Minibinder design against a Pseudoalteromonas DUF6957 family protein

A phenylalanine closes the target chain, placing an aromatic ring beside the terminal carboxylate. The target is a DUF6957 family protein from Pseudoalteromonas, possibly a single domain of it, and the site draws on strands, loops and a short helix. All structures and binding effects here are inferred by computation, not observed.

Target sequence: MKHNPFVASHFLLNGESVGLGCKDNSWHKLMRFCGELDPNLPVNVVKDWLWVNVKFDAVGQKFGPSYLIWSNNVIWSHDELPNVRSKLFVKCHKRCVFEAEDGFYILVGDGRLQDMRLIF

The starting minibinder has 64 residues and three helices: MKELVEETSKVLYEDYKSIKSREEAKDVAYKILDVVEKLSKKYDLDKEEFIKALAQGVVIKMLN

Computed backbone of the complex, before any changes:
């Protein structure tokens, strides 16, 4: 991680459950659901995921939160990637399908909250 | 819009890496606000959505 000490960057894994996610046996049906929503977006199925809240402060002007999904435990992905980091959040469906600009992220099991603040 | 965000995030990330003082950090913050204002007007973008996308883009680069 490339960090600049003159810009405050706060990464806090607070351990709180997000309260989202699906059961292990549901993700095949959810993949079909994703295909019905947008067949052109790749689908990722992840466990042990982090819901990342990104907040931005530029000279007192505050923006956010923006949401990302990070996971190093990929059950299935179109590109067979060992880990994923989503792009910008669009919508969460059925409390367990995170739609991002780059694809769908099916959230299996419990996840944790990761806070991130950038203060310029 | 995806391409604009990516190119702008790349530039802002390079500015971020080059910061060597708290004063320079403030200068980059003002540049960020100015870039958001100018580009949002030029391309008729929602400012809040645009700066959220830029922040995400910079964070992704910081973590890779």
């Amino acid at each position: 991680m490339k960090h600049n000490p003159f810009v405050a960057s706060h990464f806090l894994l607070n351990g709180e459950s997000v309260g989202l996610g699906c059961k292990d046996n549901s993700w095949h049906k959810l993949m079909r659901f994703c295909g019905e929503l947008d067949p052109n977006l790749p689908v990722n199925v992840v466990k042990d995921w982090l819901w990342v809240n990104v907040k931005f402060d530029a000279v007192g002007q505050k923006f956010g939160p923006s949401y990302l999904i990070w996971s190093n435990n990929v059950i299935w992905s179109h590109d067979e990637l060992p880990n994923v980091r989503s792009k910008l959040f669009v919508k969460c469906h059925k409390r367990c399908v995170f739609e991002a600009e780059d694809g769908f992220y099916i959230l299996v099991g419990d996840g944790r909250l990761q806070d991130m603040r950038l203060i310029f | 819009m995806k391409e604009l965000v990516e190119e702008t995030s790349k530039v802002l990330y390079e500015d971020y890496k080059s910061i060597k003082s708290r004063e320079e950090a403030k200068d980059v913050a003002y540049k960020i606000l100015d870039v958001v204002e100018k580009l949002s007007k030029k391309y008729d973008l929602d400012k809040e959505e645009f700066i959220k996308a830029l922040a995400q883009g910079v964070v992704i680069k910081m973590l890779n």

Each candidate is built on and compared with the template, the best design so far. Swaps always refer to the binder. The first template is the starting design, which the model cannot place reliably on the target.

Candidate 1. Binding is evaluated for Q56E, which is predicted to hurt it. The swap turns a neutral amide in helix 3 into a negative charge of similar size. Neither design has a dependable position on the target, so contacts cannot explain the loss.

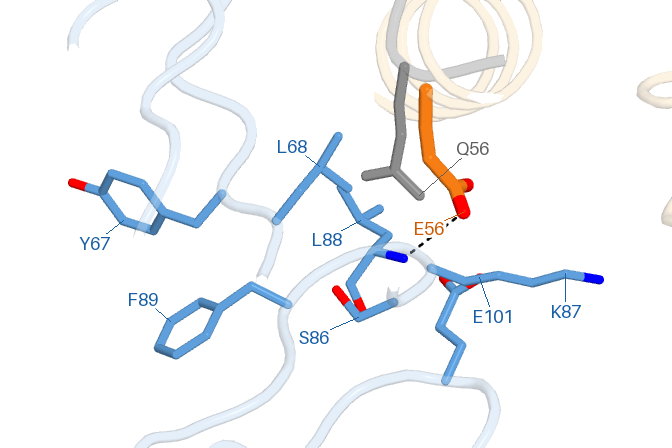
Q56E with target Leu68, Lys87, Leu88 and Glu101; in close-ups the old side chain is gray, the new one orange and the target's residues blue. Throughout, dashed lines are the polar contacts of just the one model drawn; the text goes by what most predictions agree on, which may be fewer bonds.

Candidate 2. The predicted effect of S9V/Y16R/K52G/Q56D on binding is detrimental. Helix 1 gains a branched side chain and trades an aromatic ring for a positive charge, while helix 3 takes a flexible glycine and an acid. Placement remains uncertain, and no single swap can be blamed.

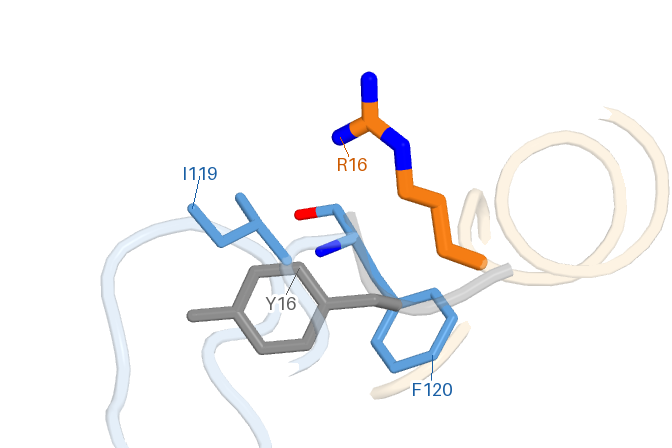
Y16R with target Ile119 and Phe120, the old binder laid onto the new pose.

Candidate 3. The Y13E variant shows poorer predicted binding. A large aromatic side chain in helix 1 gives way to a charged one. Losing nonpolar surface may matter, but there is no trustworthy complex in which to check this.

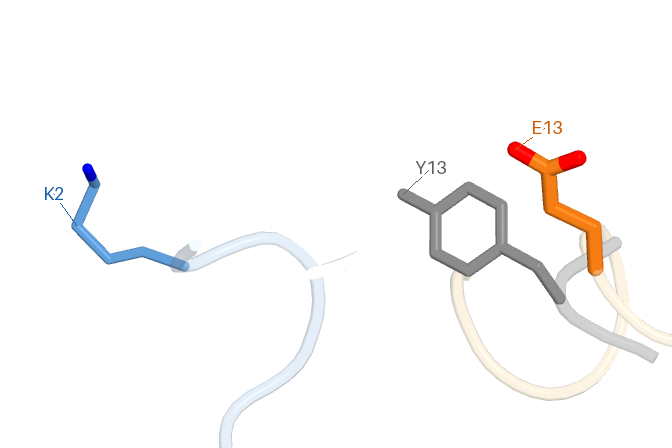
Y13E with target Lys2.

Candidate 4. Here K2W/L33A/I51L/K52E is examined. Modelled binding is diminished by it. The set adds a bulky ring to helix 1, trims a leucine in helix 2, and reshapes one side chain and reverses a charge in helix 3. The binder still has no settled position, leaving the cause open.

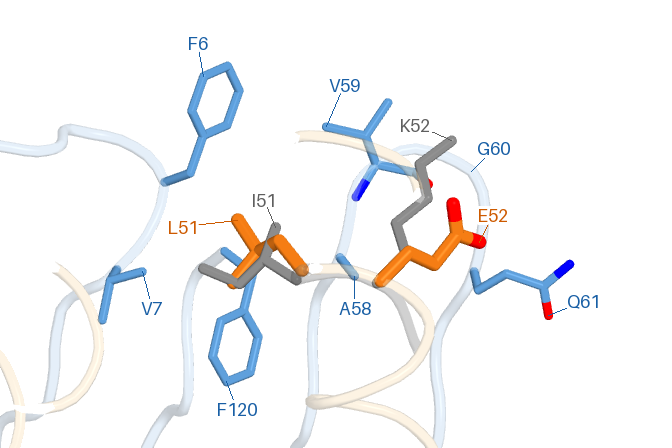
I51L/K52E with target Phe6, Val59, Gln61 and Phe120, the old binder laid onto the new pose.

Candidate 5. Grafting R22K/L33V/V59I onto the template loosens its predicted grip on the target. These are conservative swaps, two in helix 2 and one in helix 3, that alter shape while preserving charge. The docking stays too uncertain to explain the result.

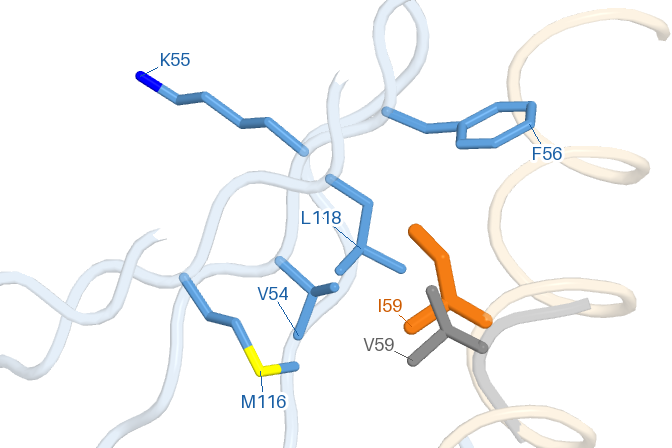
V59I with target Val54, Phe56, Met116 and Leu118, the old binder laid onto the new pose.

Candidate 6. Binding is evaluated for Y16F/K17P/V28I/V59I, which hurts it in the prediction. Binder position 16 loses its hydroxyl, and valines in helices 2 and 3 each grow by a carbon. Proline lacks a backbone NH and could disturb helix 1, though no reliable structure supports that guess. The starting design remains the template.

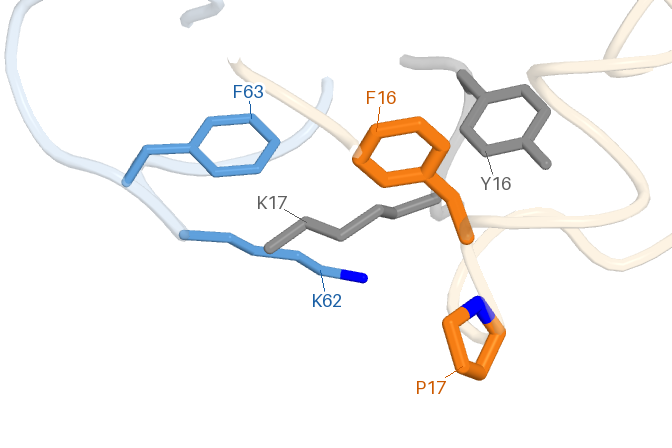
Y16F/K17P with target Lys62 and Phe63, the old binder laid onto the new pose.

Candidate 7. The computed effect of A29G on binding is favorable. With one methyl group gone from helix 2, the binder takes a credible position for the first time, with its Gly29 just grazing target Ala58, Val59 and Phe120. Glycine usually costs helix stability, so the likely benefit is room for the helix to approach these residues. A29G is carried forward.

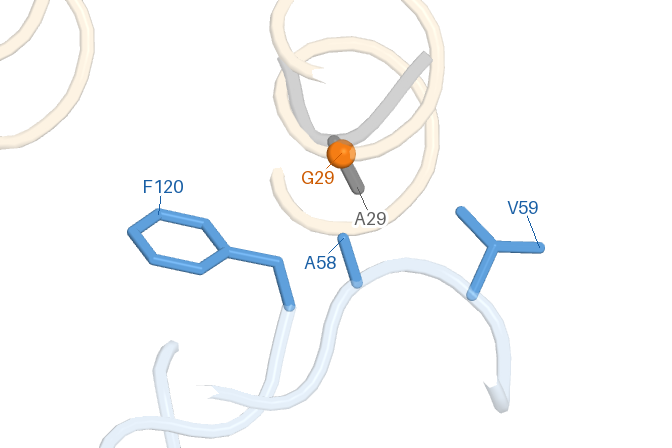
A29G with target Ala58, Val59 and Phe120.

Candidate 8. The K20R/S21L/R22L/Y30F variant shows much poorer predicted binding. In the template, binder loop residues Lys20 and Ser21 brush target Phe6, and Tyr30 in helix 2 rests on target Val59. Binder Arg22 lies against target Phe120 and hydrogen-bonds to the backbone of Phe6, Ile119 and Phe120. The variant has no dependable placement. Leucine cannot make those bonds, so R22L is a plausible cause, though it is not isolated.

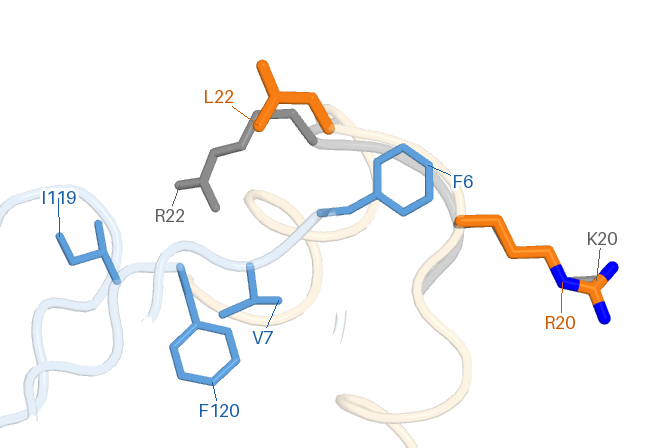
R22L/K20R with target Phe6, Val7, Ile119 and Phe120.

Candidate 9. Here E49D is examined. Predicted binding is essentially unaffected by it. The swap shortens an acid in helix 3, and neither version keeps a steady contact with the target, which fits the neutral result. The template retains Glu49.

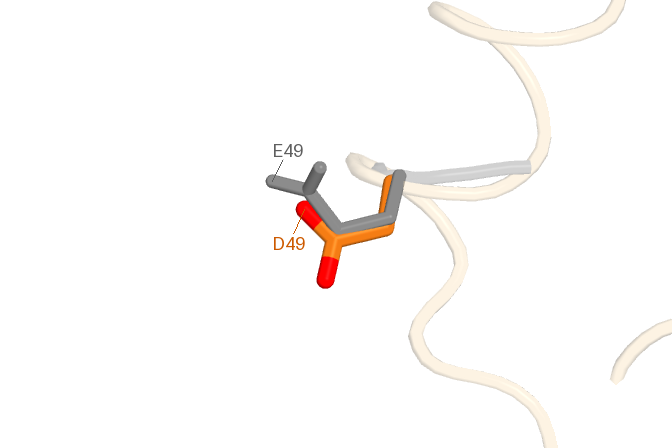
E49D, with no target residue close enough to be drawn.

Candidate 10. Grafting K17S/I32L/Q56E onto the template loosens its modelled grip. Binder position 17 skims target Asn4 either way. In helix 2, Leu32 keeps the isoleucine's contact with target Phe56 but loses Phe120. Binder Glu56 still lies against target Leu68, Lys87 and Leu88, but drops the hydrogen bond to the Lys87 backbone and sits near target Glu101. Charge repulsion would fit the earlier losses with acids at position 56, although the lost packing may also contribute.

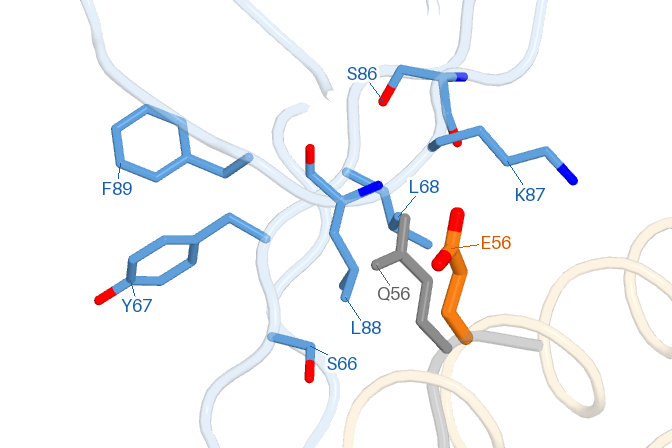
Q56E with target Ser66, Leu68, Lys87 and Leu88.

Candidate 11. Binding is evaluated for A55L, which is predicted neither to help nor to hurt it appreciably. Both side chains reach from helix 3 to target Phe56. The position seems to have room for leucine, but the extra bulk finds no new partner, and Ala55 stays.

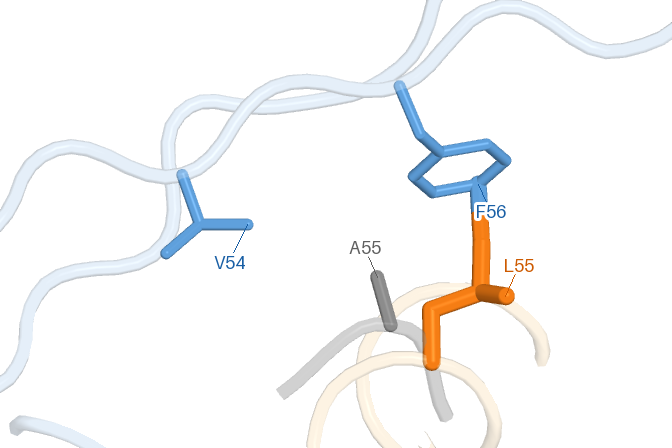
A55L with target Val54 and Phe56.

Candidate 12. The predicted effect of K17I/A53L/M62I/L63G on binding is strongly favorable. Binder positions 17 and 53 become more hydrophobic, yet still only graze target Asn4 and Leu88, respectively. Near the end of helix 3, Ile62 preserves the methionine's packing against target Leu118 and its backbone hydrogen bond with target Lys2. Gly63 gives up the leucine's contacts with target Met1 and Trp70, and its backbone bonds to target Arg85. These modest changes do not explain so large a gain, and all four swaps enter the template together.

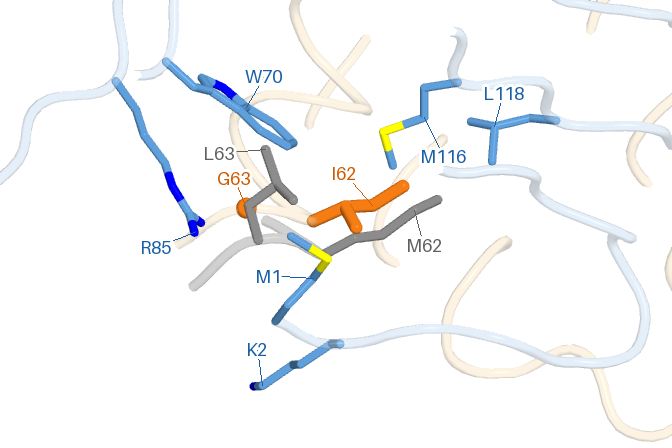
M62I/L63G with target Met1, Lys2, Trp70, Arg85 and Leu118.

Candidate 13. The E49D variant, built on this new template, shows far poorer predicted binding. Binder Glu49 has no lasting target contact, yet with aspartate the whole complex becomes uncertain. Contacts offer no explanation. The same swap is neutral in candidate 9, so its effect appears to depend on the surrounding sequence.

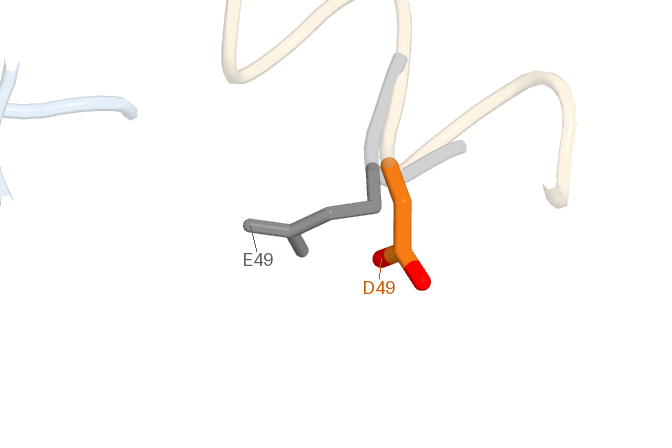
E49D laid onto the earlier design's pose, with no target residue close enough to be drawn.

Candidate 14. Here S21I/A25K/I60V/I62L is examined. Computed binding is sharply diminished by it. In the template, binder Ser21 and Ala25 lightly touch target Phe6, with Ala25 also near Phe120. Binder Ile60 meets target Leu68 and Lys87, and Ile62 meets Leu118. The variant cannot be placed reliably. A long lysine may crowd the target's rings, or the helix 3 swaps may spoil the fit, but these possibilities cannot be separated.

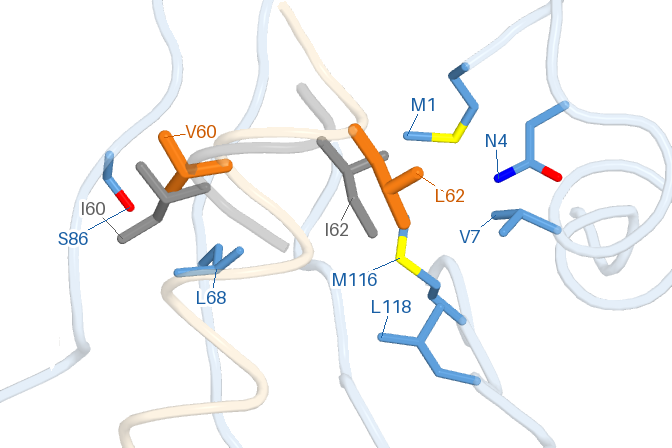
I62L/I60V with target Met1, Leu68, Met116 and Leu118.

Candidate 15. Grafting V58I onto the template loosens its predicted grip. Binder Val58 in helix 3 sits against target Phe56, whereas isoleucine loses that contact and only brushes target Leu118. The space seems to suit valine closely enough that one extra carbon upsets the packing.

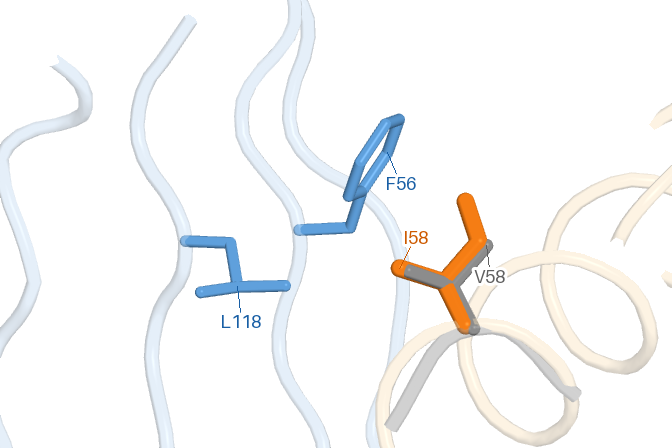
V58I with target Phe56 and Leu118.

Candidate 16. Binding is evaluated for K2S/E49D/G63L, which is predicted to help it. The binder shifts, and the restored Leu63 exchanges glycine's backbone bond to target Arg85 for a hydrophobic cluster of target Ala8, Phe11, Trp70 and Met116. Binder position 2 leaves target Glu101 and skims Lys87, while Asp49 meets target Leu88 despite the like charge of nearby Glu101. Binder Ala25, Ile51 and Leu53 gain packing against target Phe120, Phe56 and Lys87, respectively, and binder Tyr16 lets go of target Asn4. Burying Leu63 is an attractive explanation, but the credit belongs to the set, which is carried forward whole.

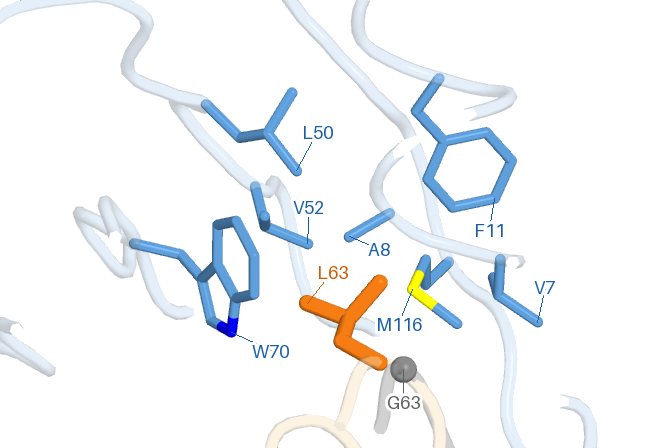
G63L with target Ala8, Phe11, Trp70 and Met116, the old binder laid onto the new pose.

Candidate 17. The modelled effect of I62F on binding is strongly detrimental. Binder Ile62 rests on target Met116, but phenylalanine meets Phe120 instead and the binder moves. Binder Tyr16 leaves target Leu118 for Lys2 and Asn4, while binder Ala25 and Asp49 lose target Phe120 and Leu88, respectively. The rigid ring probably cannot fit where isoleucine does, disturbing contacts well beyond its own.

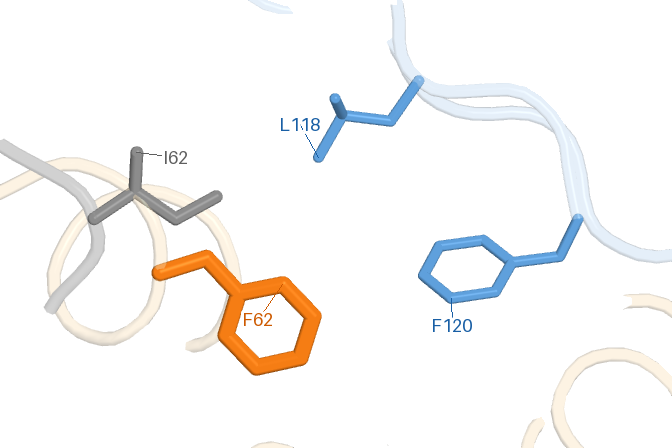
I62F with target Leu118 and Phe120, the old binder laid onto the new pose.

Candidate 18. The E7K/S18K/E24H variant shows much poorer predicted binding. None of these positions, in helices 1 and 2, holds a steady target contact before or after. Even so, binder Tyr16 again trades target Leu118 for Lys2 and Asn4, binder Ala25 loses target Phe120, and binder Gln56 loses its packing with target Ser66. The swaps make the binder more positive, which might act indirectly, but local contacts give no answer.

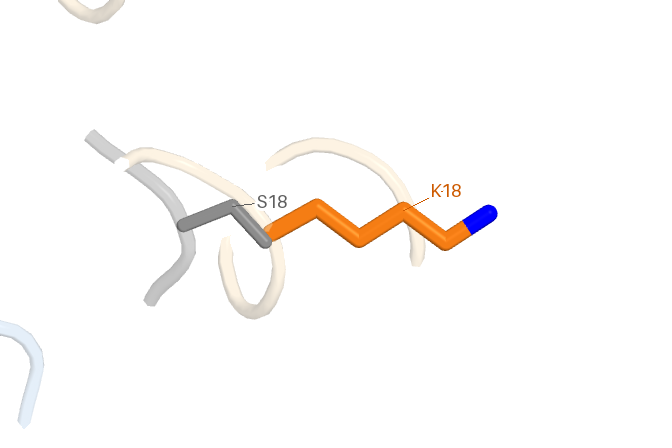
S18K, with no target residue close enough to be drawn.

Candidate 19. Here Y16Q/K52L/L63R is examined. Predicted binding is greatly diminished by it. In the template, binder Tyr16 covers target Met1, Leu118 and Phe120, binder Lys52 lies along target Ser66 and Leu88, and binder Leu63 occupies the cluster around target Trp70. The variant has no credible position. Putting a charge into that cluster and removing the tyrosine ring are both likely to be costly, though neither is tested alone.

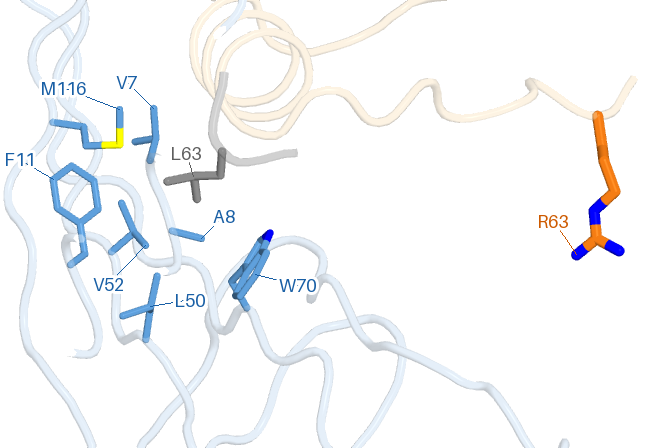
L63R with target Ala8, Phe11, Trp70 and Met116, the variant laid onto the earlier design's pose.

The best design overall is candidate 16, which differs from the start by K2S/K17I/A29G/E49D/A53L/M62I. Its interface is modelled with confidence, and its predicted binding is far better than that of the start.

Final sequence: MSELVEETSKVLYEDYISIKSREEAKDVGYKILDVVEKLSKKYDLDKEDFIKLLAQGVVIKILN

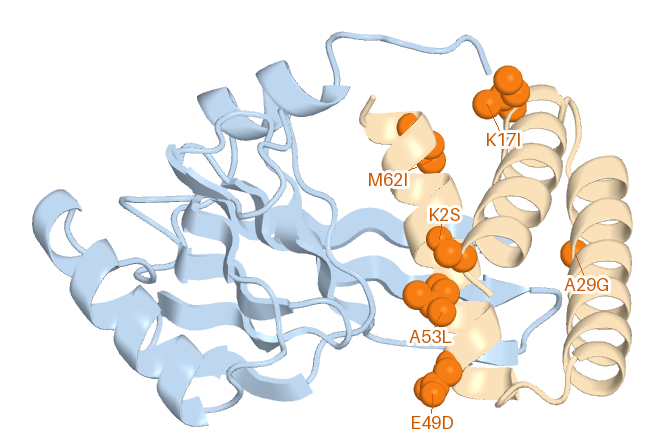
The whole final complex, with the target pale blue, the binder pale orange and the side chains that differ from the start as orange spheres.

The predictions favor a largely hydrophobic face with room for the target to come close. Target Phe120 is surrounded by binder Tyr16, Ile19, Ala25, Val28 and Ile32, while binder Arg22 hydrogen-bonds to its backbone. Glycine at binder position 29 is the only swap that improves predicted binding on its own. Target Phe56 takes the aliphatic side chains of binder Ile32, Ile51 and Ala55.

In helix 3, the modelled interface favors compact, branched side chains: binder Val58 and Val59 against target Leu118, Ile60 against Leu68, and Ile62 against Met116. Binder Leu63 suits the cluster of target Ala8, Phe11, Trp70 and Met116, although glycine there also belongs to an improved design. Polar support comes from binder Tyr13, bonded to target His3, and from neutral Gln56, bonded to target Ser66 and the Ser86 backbone.

The predictions argue against an acid at binder position 56, isoleucine at 58 and phenylalanine at 62. On the weaker evidence of combined swaps, they also discourage removing Tyr16 or Arg22 and placing arginine at 63. Positions without steady target contacts deserve care too, since swaps there can sharply reduce computed binding in ways that may depend on the template.